# Designing an antibody Fv against TsaE

The target is the tRNA threonylcarbamoyladenosine biosynthesis protein TsaE from a Bacteroidia bacterium.

Target sequence: MESKLVYKNLDELPVVAEKILNFANGCKVFAFYGELGTGKTTIIKAICEYLHVTDQTSSPSFNILHEYVTQNNTPIYHFDFYRIKNLNEVYDLGFENYINGENYCFIEWPQNMEQLLDVKNVKIEINVEDEQRVLMLSL

Starting Fv, numbered sequentially along each chain: VH: DVQLQESGPGLVKPSQSLSLTCSVTGYSITSGILWNWIRQFPGNKLEWMGYIDNKGSSKYNPSLKNRVSITRDTSKNQFFLKLNSVTAEDTARYYCTRDLEGFDYWGQGTLVTVSA VL: DIVMTQSQKFMSTSVGDRVSITCKASQNIFNDVAWYQQKPGQSPKLLIYSASNRFTGVPDRFTGSGSGTDFTLTINNMKSEDLADYFCQQELYGILTFGAGTKLELK

Predicted complex (target, then binder):
Amino acid sequence: MESKLVYKNLDELPVVAEKILNFANGCKVFAFYGELGTGKTTIIKAICEYLHVTDQTSSPSFNILHEYVTQNNTPIYHFDFYRIKNLNEVYDLGFENYINGENYCFIEWPQNMEQLLDVKNVKIEINVEDEQRVLMLSL
Amino acid sequence: DVQLQESGPGLVKPSQSLSLTCSVTGYSITSGILWNWIRQFPGNKLEWMGYIDNKGSSKYNPSLKNRVSITRDTSKNQFFLKLNSVTAEDTARYYCTRDLEGFDYWGQGTLVTVSA
Amino acid sequence: DIVMTQSQKFMSTSVGDRVSITCKASQNIFNDVAWYQQKPGQSPKLLIYSASNRFTGVPDRFTGSGSGTDFTLTINNMKSEDLADYFCQQELYGILTFGAGTKLELK
Repeated sequence: MESKLVYKNLDELPVVAEKILNFANGCKVFAFYGELGTGKTTIIKAICEYLHVTDQTSSPSFNILHEYVTQNNTPIYHFDFYRIKNLNEVYDLGFENYINGENYCFIEWPQNMEQLLDVKNVKIEINVEDEQRVLMLSL
Repeated sequence: DVQLQESGPGLVKPSQSLSLTCSVTGYSITSGILWNWIRQFPGNKLEWMGYIDNKGSSKYNPSLKNRVSITRDTSKNQFFLKLNSVTAEDTARYYCTRDLEGFDYWGQGTLVTVSA
Repeated sequence: DIVMTQSQKFMSTSVGDRVSITCKASQNIFNDVAWYQQKPGQSPKLLIYSASNRFTGVPDRFTGSGSGTDFTLTINNMKSEDLADYFCQQELYGILTFGAGTKLELK
């Protein structure tokens, strides 16, 4: 299953977030591919706002993992693997426990640890074209 | 200015293959997002046939049942439609178009008639 | 497949009128509707994208509205050059589908 989403202005992000979650159809693991500056983090934050995130809590590995809490006290996990040096950092994090759990996981730079992403996930490829953000979604 | 132009034979015999070329000027097909073929039947019904993306990956309308192939030649800035095993029901005007926020640039269309 | 239904195949109108063309999706498509104008002998032209955004160069008498399943293209102050076929189109989830079109005619 595949889909294309396009946006230009930040005020479109609530609708984009809703579309991404609807496309996911209950899948809670999301992998974001794109160059620096394409808006991966911006989209993740928009999805978190749609999910009613109220706070960010401390995390065991604040350089790689950010934990958010929704108004219903449900955790959401945001991973950024841009700067990892080797796969042992991902193993030491206990990453497999997060992606096999019941909570949302949003992953930036999944190509740096792709072989460890062995569960069903929503792949989101982001490109910039004519000042538009173009998202190609796949399951 | 982006311009698209279809070319190819206007008459094809049943059971043969229809082959069309879209020539793109003013924009690189590797920089665009989705490059599409759309056809319009007598009676004005529009049907999306498929696309090729900026990386060369293709997706097709399932209603065409693997009869369709969309490919490209980036050195000529062209993409191609091949439709196999045609019948009279494939008689239509064939358009190539770019899809960004919608189908924003269209070729002029080329009429293809399938007749014995 | 998402079916796009334009229930009015023909509409008679006069210069100066306000005309509304409707399109209904068979399921929620959010705002992923585009509208196209096609004049005789011409290719379709994009008018509206994302339900309500005018494409570059489109006169402001064309407005789009709606979300979810029900969408409307409105032409304020109808002009003779607006006599054309109008198609809605959705682009959600991989397969792109068009409405059957609405033809505007003079009374």

All structures and binding changes here are a model's predictions, with nothing measured in the lab.

## The light-chain CDR3 near target Lys4

The starting Fv is the first parent sequence. Its light-chain Glu91 forms a salt bridge with target Lys4. What does Glu91Asn do?

Result: Computed binding is about the same, so the parent sequence stays. The neutral Asn only grazes Lys4. This bridge seems dispensable, perhaps because heavy-chain Asp99 also pairs with the lysine.

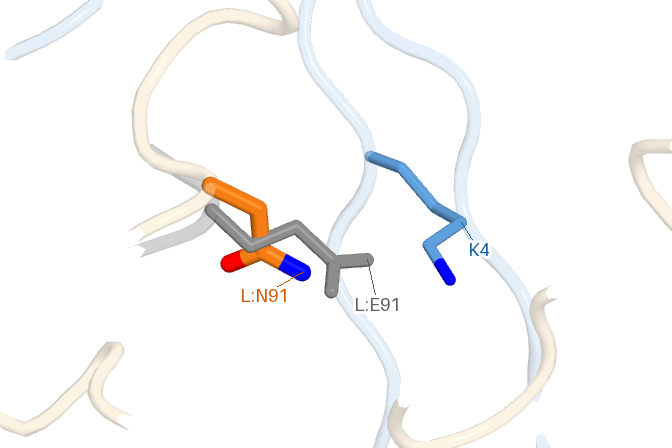
Light-chain Glu91Asn near target Lys4, with the old side chain gray, the new one orange and target residues blue. These views use one predicted model apiece and draw its polar contacts as dashes; some don't hold up in repeat predictions, and the text doesn't count them.

Light-chain Leu96 has no lasting contact with the target. How does the larger ring of Leu96Tyr fare?

Result: The predicted effect is neutral, and the change is dropped. Tyr96 just brushes Lys4. Elsewhere, light-chain Asn53 gains a hydrogen bond to target Glu12, while heavy-chain Lys59 stops resting against target Glu2.

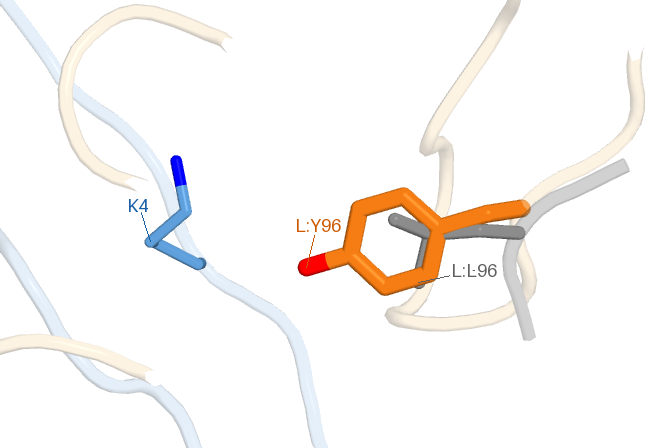
Light-chain Leu96Tyr beside target Lys4.

## The loops facing the target's strands

Heavy-chain Ile33 lies against target Glu129, and heavy-chain Tyr51 grazes Glu2 and Met136. Light-chain Tyr93 hydrogen-bonds to Asn22, rests on Phe23 and makes a backbone hydrogen bond with Ser3. What follows from heavy-chain Ile33Tyr and Tyr51Arg with light-chain Tyr93Arg?

Result: This mutant is far less likely to bind, by the model, which cannot place it reliably. Crowding at position 33 or losing the ring at 93 could contribute, but the three changes cannot be separated.

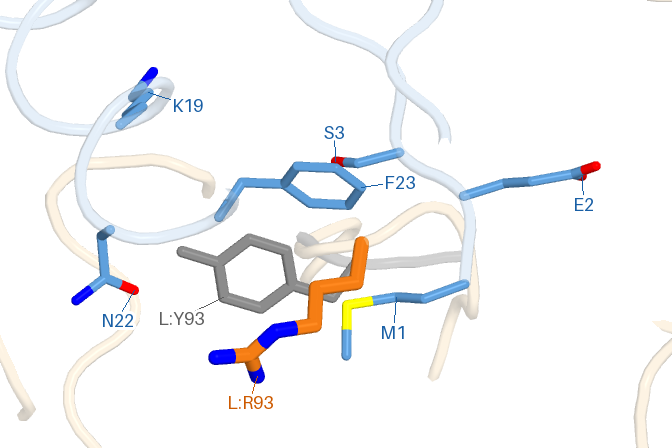
Light-chain Tyr93Arg drawn on the parent's pose, with target Met1, Ser3, Asn22 and Phe23.

Heavy-chain Tyr27 hydrogen-bonds to target Glu129, and light-chain Leu92 lightly contacts Ser3. What if heavy-chain Tyr27Val and light-chain Leu92Met accompany heavy-chain Tyr51Arg?

Result: Predicted binding hardly moves, and the parent sequence stands. Arg51 forms a salt bridge with Glu2, and Met92 makes a backbone hydrogen bond with Ser3. Val27 loses touch with the target, light-chain Tyr93 gives up its Ser3 bond, and heavy-chain Leu100 leaves Gln132. Gains and losses may cancel, and Arg51 can evidently be accommodated.

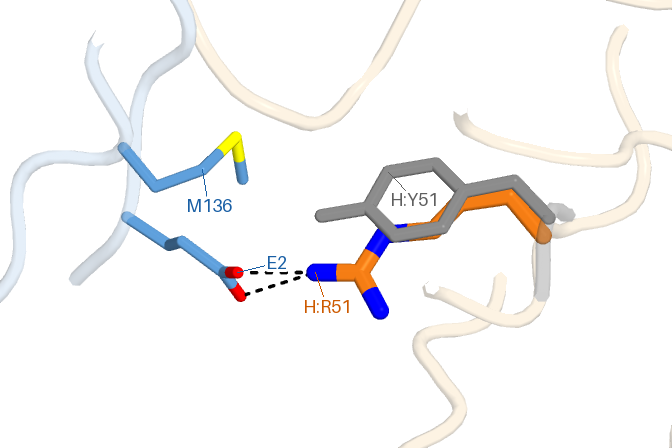
Heavy-chain Tyr51Arg with target Glu2 and Met136.

Heavy-chain Glu101, in CDR3, lies against target Gln132 and hydrogen-bonds to it. What happens with Glu101Thr?

Result: Computed binding goes up, and this mutant becomes the parent sequence. Thr101 still rests on Gln132, without the hydrogen bond. Heavy-chain Lys59 and light-chain Asp32 lose packing against Glu2 and Lys19, respectively. The contacts do not explain the gain, though a small, uncharged side chain may sit more comfortably near acidic Glu129 and Asp130.

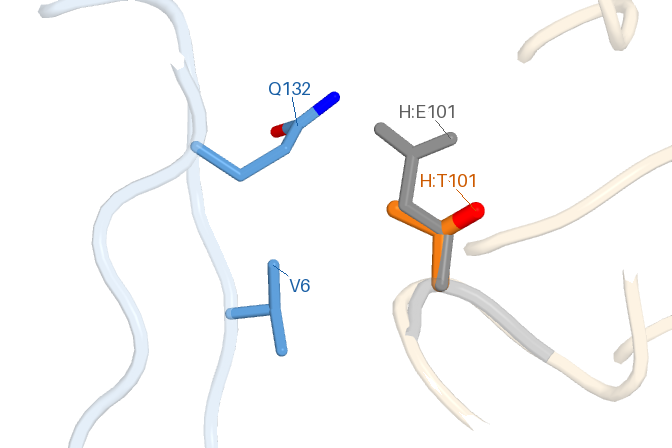
Heavy-chain Glu101Thr with target Val6 and Gln132.

## The light-chain CDR1 and the target's helix

Light-chain Phe30 lies across Glu18, Lys19 and Asn22 on a target helix. How does Phe30Met compare?

Result: The model sees little difference, so Phe stays. Met30 covers Glu18 and Lys19 but not Asn22. The light-chain Asp32 bridge to Lys19 and Tyr93 bond to Asn22 disappear, and heavy-chain Asp104 approaches the like-charged target Asp130. Even so, a long hydrophobic side chain appears to be an adequate substitute.

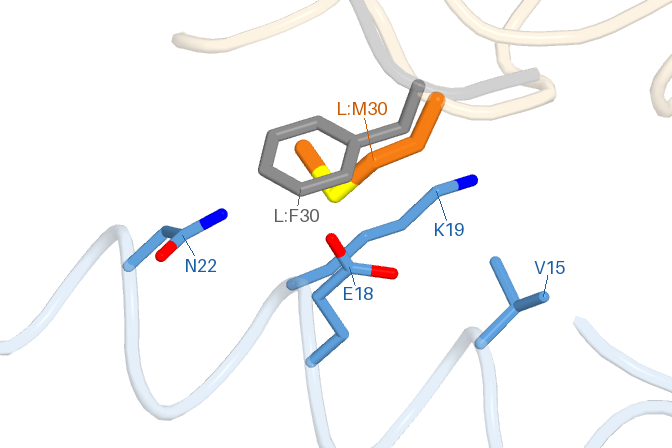
Light-chain Phe30Met against target Val15, Glu18, Lys19 and Asn22.

At the same helix contact, what does light-chain Phe30Gly do?

Result: The predicted effect is strongly negative, with no dependable docking arrangement. Glycine has no side chain to cover the helix and makes a loop more flexible. Together with the methionine mutant, this suggests that hydrophobic bulk matters here more than the ring itself.

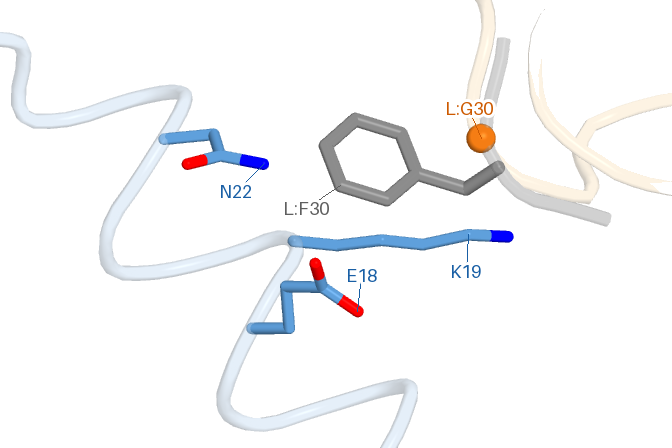
Light-chain Phe30Gly with target Glu18, Lys19 and Asn22.

## The CDR3 loops and their neighbors

Heavy-chain Tyr51 skims target Glu2, and heavy-chain Thr101 rests on Gln132. Light-chain Tyr93 now covers Met1 and Phe23 while bonding to Ser3 and Asn22. How do heavy-chain Tyr51Lys and Thr101Val fare with light-chain Tyr93Arg?

Result: Computed binding goes down, and the mutant is set aside. Lys51 finds no stable partner, while Val101 touches both Val6 and Gln132. Arg93 keeps only the Asn22 bond. Losing the ring against hydrophobic Met1 and Phe23 is a plausible cost, although that change is not tested alone.

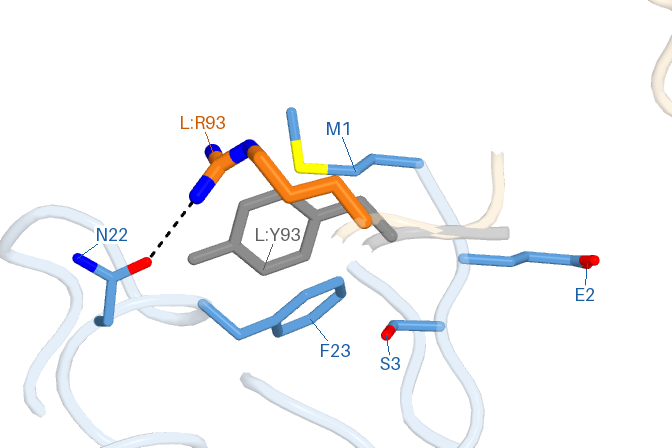
Light-chain Tyr93Arg with target Met1, Ser3, Asn22 and Phe23.

Heavy-chain Leu34 sits against target Lys4 and Met136, and heavy-chain Asp99 forms a salt bridge with Lys4. What comes of Leu34Ile with Asp99Thr?

Result: Predicted binding falls sharply, and the model settles on no trustworthy complex. Both changes affect the surroundings of Lys4. Threonine cannot balance its charge, and isoleucine branches closer to the backbone than leucine, so either could be responsible.

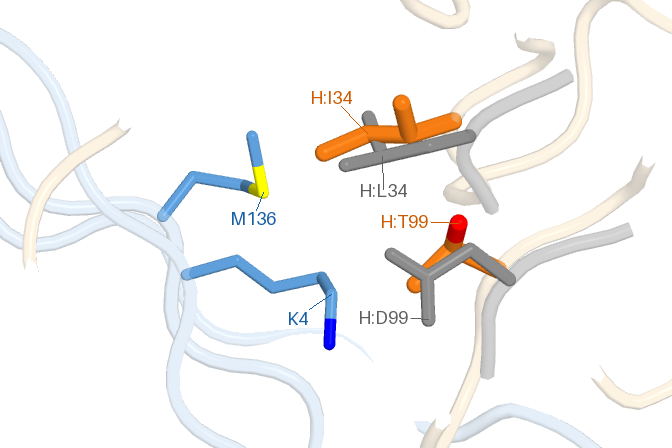
Heavy-chain Leu34Ile and Asp99Thr around target Lys4 and Met136.

Light-chain Asn53, in CDR2, only just reaches target Glu12. What is the effect of Asn53Tyr?

Result: Computed binding stays roughly level, so Asn remains. Tyr53 hydrogen-bonds to Asp11 and lies against Glu12. Light-chain Tyr93 adds packing on Ser3, while heavy-chain Thr101 leaves Gln132. New contacts at this edge seem to bring little net benefit.

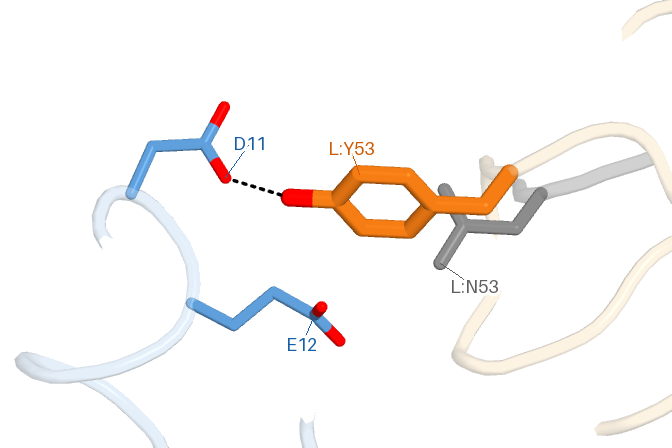
Light-chain Asn53Tyr with target Asp11 and Glu12.

Heavy-chain Leu100 makes a backbone hydrogen bond with target Lys4 and rests on Asp130 and Gln132. What if Leu100Ile joins heavy-chain Leu34Ile, at the Lys4 and Met136 contact?

Result: The mutant is less likely to bind, by the model, and is discarded. Both isoleucines keep the leucines' contacts, and heavy-chain Thr101 even gains Val6, so the contacts do not explain the decline. Side-chain shape may matter. Since Ile34 still permits a modelled complex here, Asp99Thr probably contributed to the earlier, larger loss.

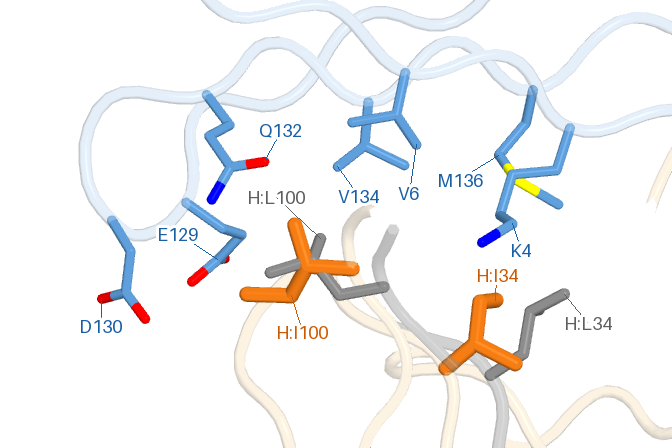
Heavy-chain Leu100Ile and Leu34Ile among target Lys4, Asp130, Gln132 and Met136.

Heavy-chain Ile33 leans on target Glu129, while heavy-chain Phe103 has no persistent target contact. What do Ile33Val and Phe103Leu do together?

Result: The predicted effect is positive, and both changes enter the parent sequence. Val33 keeps the Glu129 contact, and Leu103 stays off the target. Heavy-chain Leu100 now also reaches Glu129, while light-chain Tyr93 loses its Ser3 bond. The smaller side chains may let the loops settle differently, but neither can be credited alone.

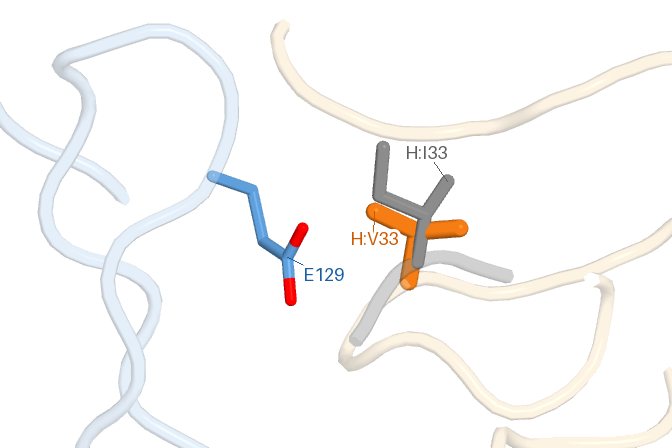
Heavy-chain Ile33Val beside target Glu129.

## Contacts across both chains

Heavy-chain Leu34 touches target Lys4 and Met136. Heavy-chain Leu100 bonds to Lys4 through the backbone and touches Glu129 and Asp130, while light-chain Phe30 covers the helix. How does the Fv respond to heavy-chain Leu34Trp and Leu100Arg plus light-chain Phe30Lys?

Result: Computed binding drops steeply, leaving no credible placement. Tryptophan may be too large for its site, Arg100 brings positive charge near Lys4, and Lys30 does likewise near Lys19. Any of these could contribute.

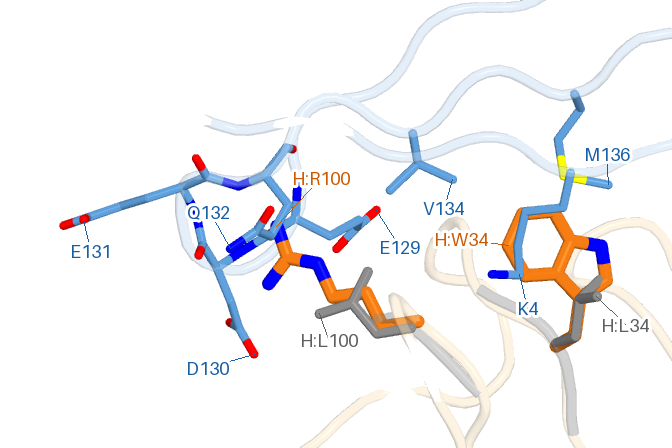
Heavy-chain Leu100Arg and Leu34Trp drawn on the parent's pose, with target Lys4, Glu129, Asp130 and Met136.

Heavy-chain Ser31 grazes target Glu129, and heavy-chain Arg98 forms a salt bridge with Asp130. What is the outcome of Ser31Asn with Arg98Ile?

Result: The predicted effect is negative, so neither is kept. Neither new residue holds a target contact. The lost bridge is one possible cause, but an arginine at the base of CDR3 often supports the loop's shape too.

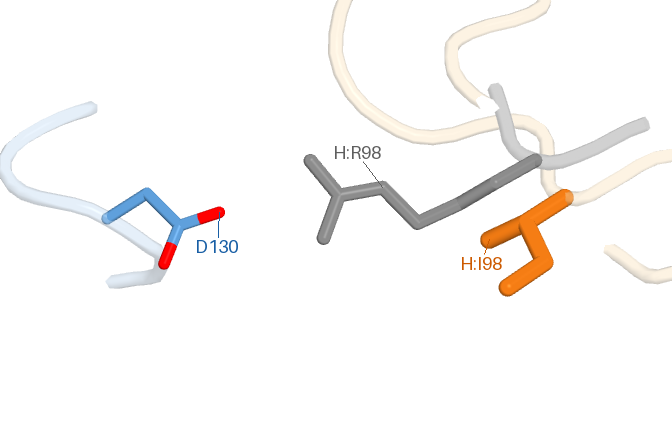
Heavy-chain Arg98Ile near target Asp130.

Consider again heavy-chain Leu34, on target Lys4 and Met136, and light-chain Phe30, on Glu18, Lys19 and Asn22. What happens with Leu34Met and Phe30Val?

Result: By the model, binding becomes less likely, and the parent sequence is retained. Met34 keeps both contacts, but Val30 misses Asn22. Heavy-chain Asp99 gains packing on Lys4, while heavy-chain Val33 leaves Glu129 and light-chain Tyr93 loses its Asn22 bond. Valine may be too small, but the tolerated Met30 also missed Asn22, and Leu34Met may share the blame.

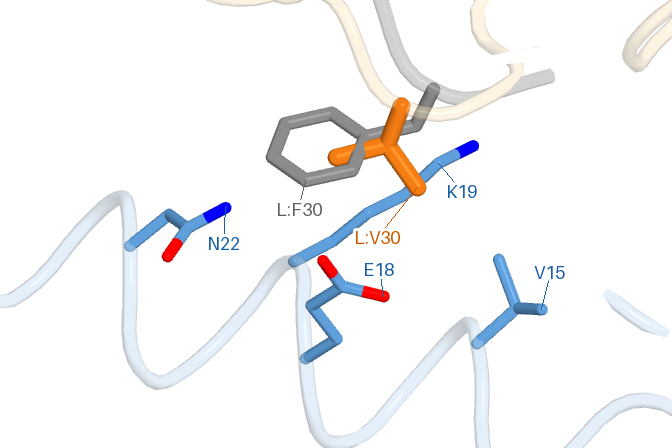
Light-chain Phe30Val with target Val15, Glu18, Lys19 and Asn22.

Heavy-chain Ser57 brushes target Glu2, light-chain Asn31 hydrogen-bonds to Lys19, and light-chain Glu91 pairs with Lys4. How do Ser57His, Asn31Phe and Glu91Lys fare together?

Result: Predicted binding goes down a long way, and no reliable complex emerges. Phenylalanine cannot replace the Asn31 hydrogen bond, and Lys91 would face another positive charge. Neutral Asn91 was tolerated, so repulsion is a likelier problem than the missing bridge, though no change is isolated.

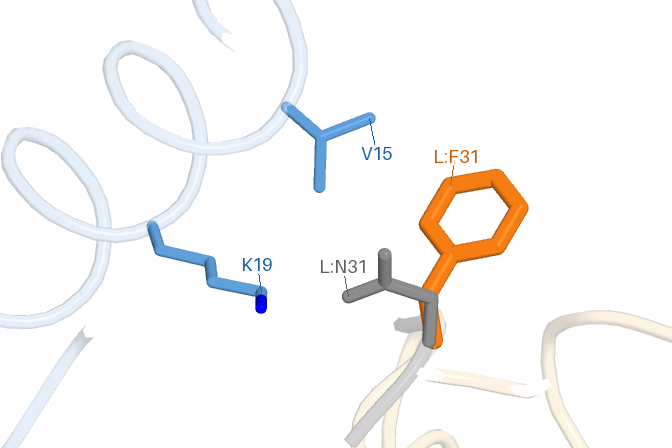
Light-chain Asn31Phe drawn on the parent's pose, with target Val15 and Lys19.

Light-chain Gly94 now only skims target Glu2 and Ser3, and light-chain Phe55 and Leu96 have no regular target contact. What do Phe55His, Gly94Ile and Leu96Tyr bring?

Result: Computed binding goes up, and all three are carried forward. Ile94 restores a backbone-to-backbone hydrogen bond with Glu2 that the starting Fv had. Tyr96 grazes Lys4, and His55 stays off the target.

In the heavy chain, Lys59 regains Glu2, Thr101 shifts from Gln132 to Val6, and Lys55 no longer sits near the like-charged target Lys123. The Arg98 bridge to Asp130 is lost, so it appears nonessential. Replacing glycine may steady the loop against the target's strand, but the credit stays with the group, as only Leu96Tyr was tried alone, with a neutral outcome.

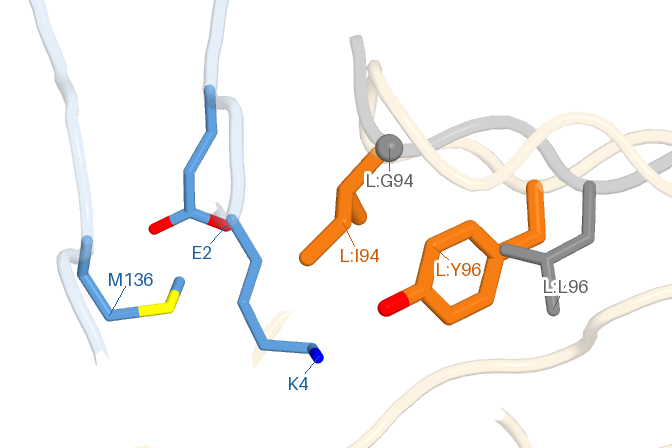
Light-chain Gly94Ile and Leu96Tyr with target Glu2, Lys4 and Met136.

## The whole interface

This mutant is the best overall. It carries heavy-chain Ile33Val, Glu101Thr and Phe103Leu, and light-chain Phe55His, Gly94Ile and Leu96Tyr. Its interface is modelled with confidence, and it is predicted to be far more likely to bind than the starting Fv.

Final sequence: VH: DVQLQESGPGLVKPSQSLSLTCSVTGYSITSGVLWNWIRQFPGNKLEWMGYIDNKGSSKYNPSLKNRVSITRDTSKNQFFLKLNSVTAEDTARYYCTRDLTGLDYWGQGTLVTVSA VL: DIVMTQSQKFMSTSVGDRVSITCKASQNIFNDVAWYQQKPGQSPKLLIYSASNRHTGVPDRFTGSGSGTDFTLTINNMKSEDLADYFCQQELYIIYTFGAGTKLELK

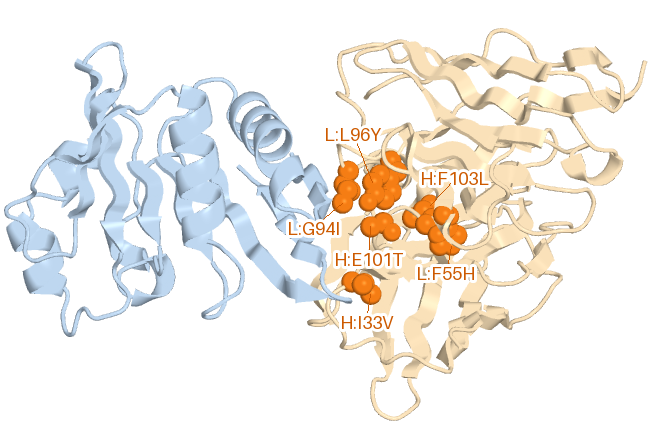
The final complex, with the target pale blue, the binder pale orange and side chains that differ from the start as orange spheres.

Along the target's N-terminal strand, the predictions favor backbone hydrogen bonds from light-chain positions 92 and 94 and heavy-chain position 100. Target Lys4 is central, meeting an acid at heavy-chain 99 and a leucine at heavy-chain 34, which also covers Met136. Near target Glu129 and Asp130, the favored heavy-chain residues are Leu100 and the small, uncharged Val33 and Thr101, with Tyr27 supplying a hydrogen bond.

On the target's helix, the predictions favor a large hydrophobic side chain at light-chain 30, either Phe or Met. Light-chain Asn31 and Asp32 give Lys19 polar partners, and light-chain Tyr93 spans Met1, Asn22 and Phe23.

The clearest thing to avoid is stripping the side chain from light-chain 30. Combined changes also argue, less firmly, against positive charges near target Lys4 or Lys19, replacing heavy-chain Leu34, Arg98, Asp99 or Leu100, and giving up the ring of light-chain Tyr93.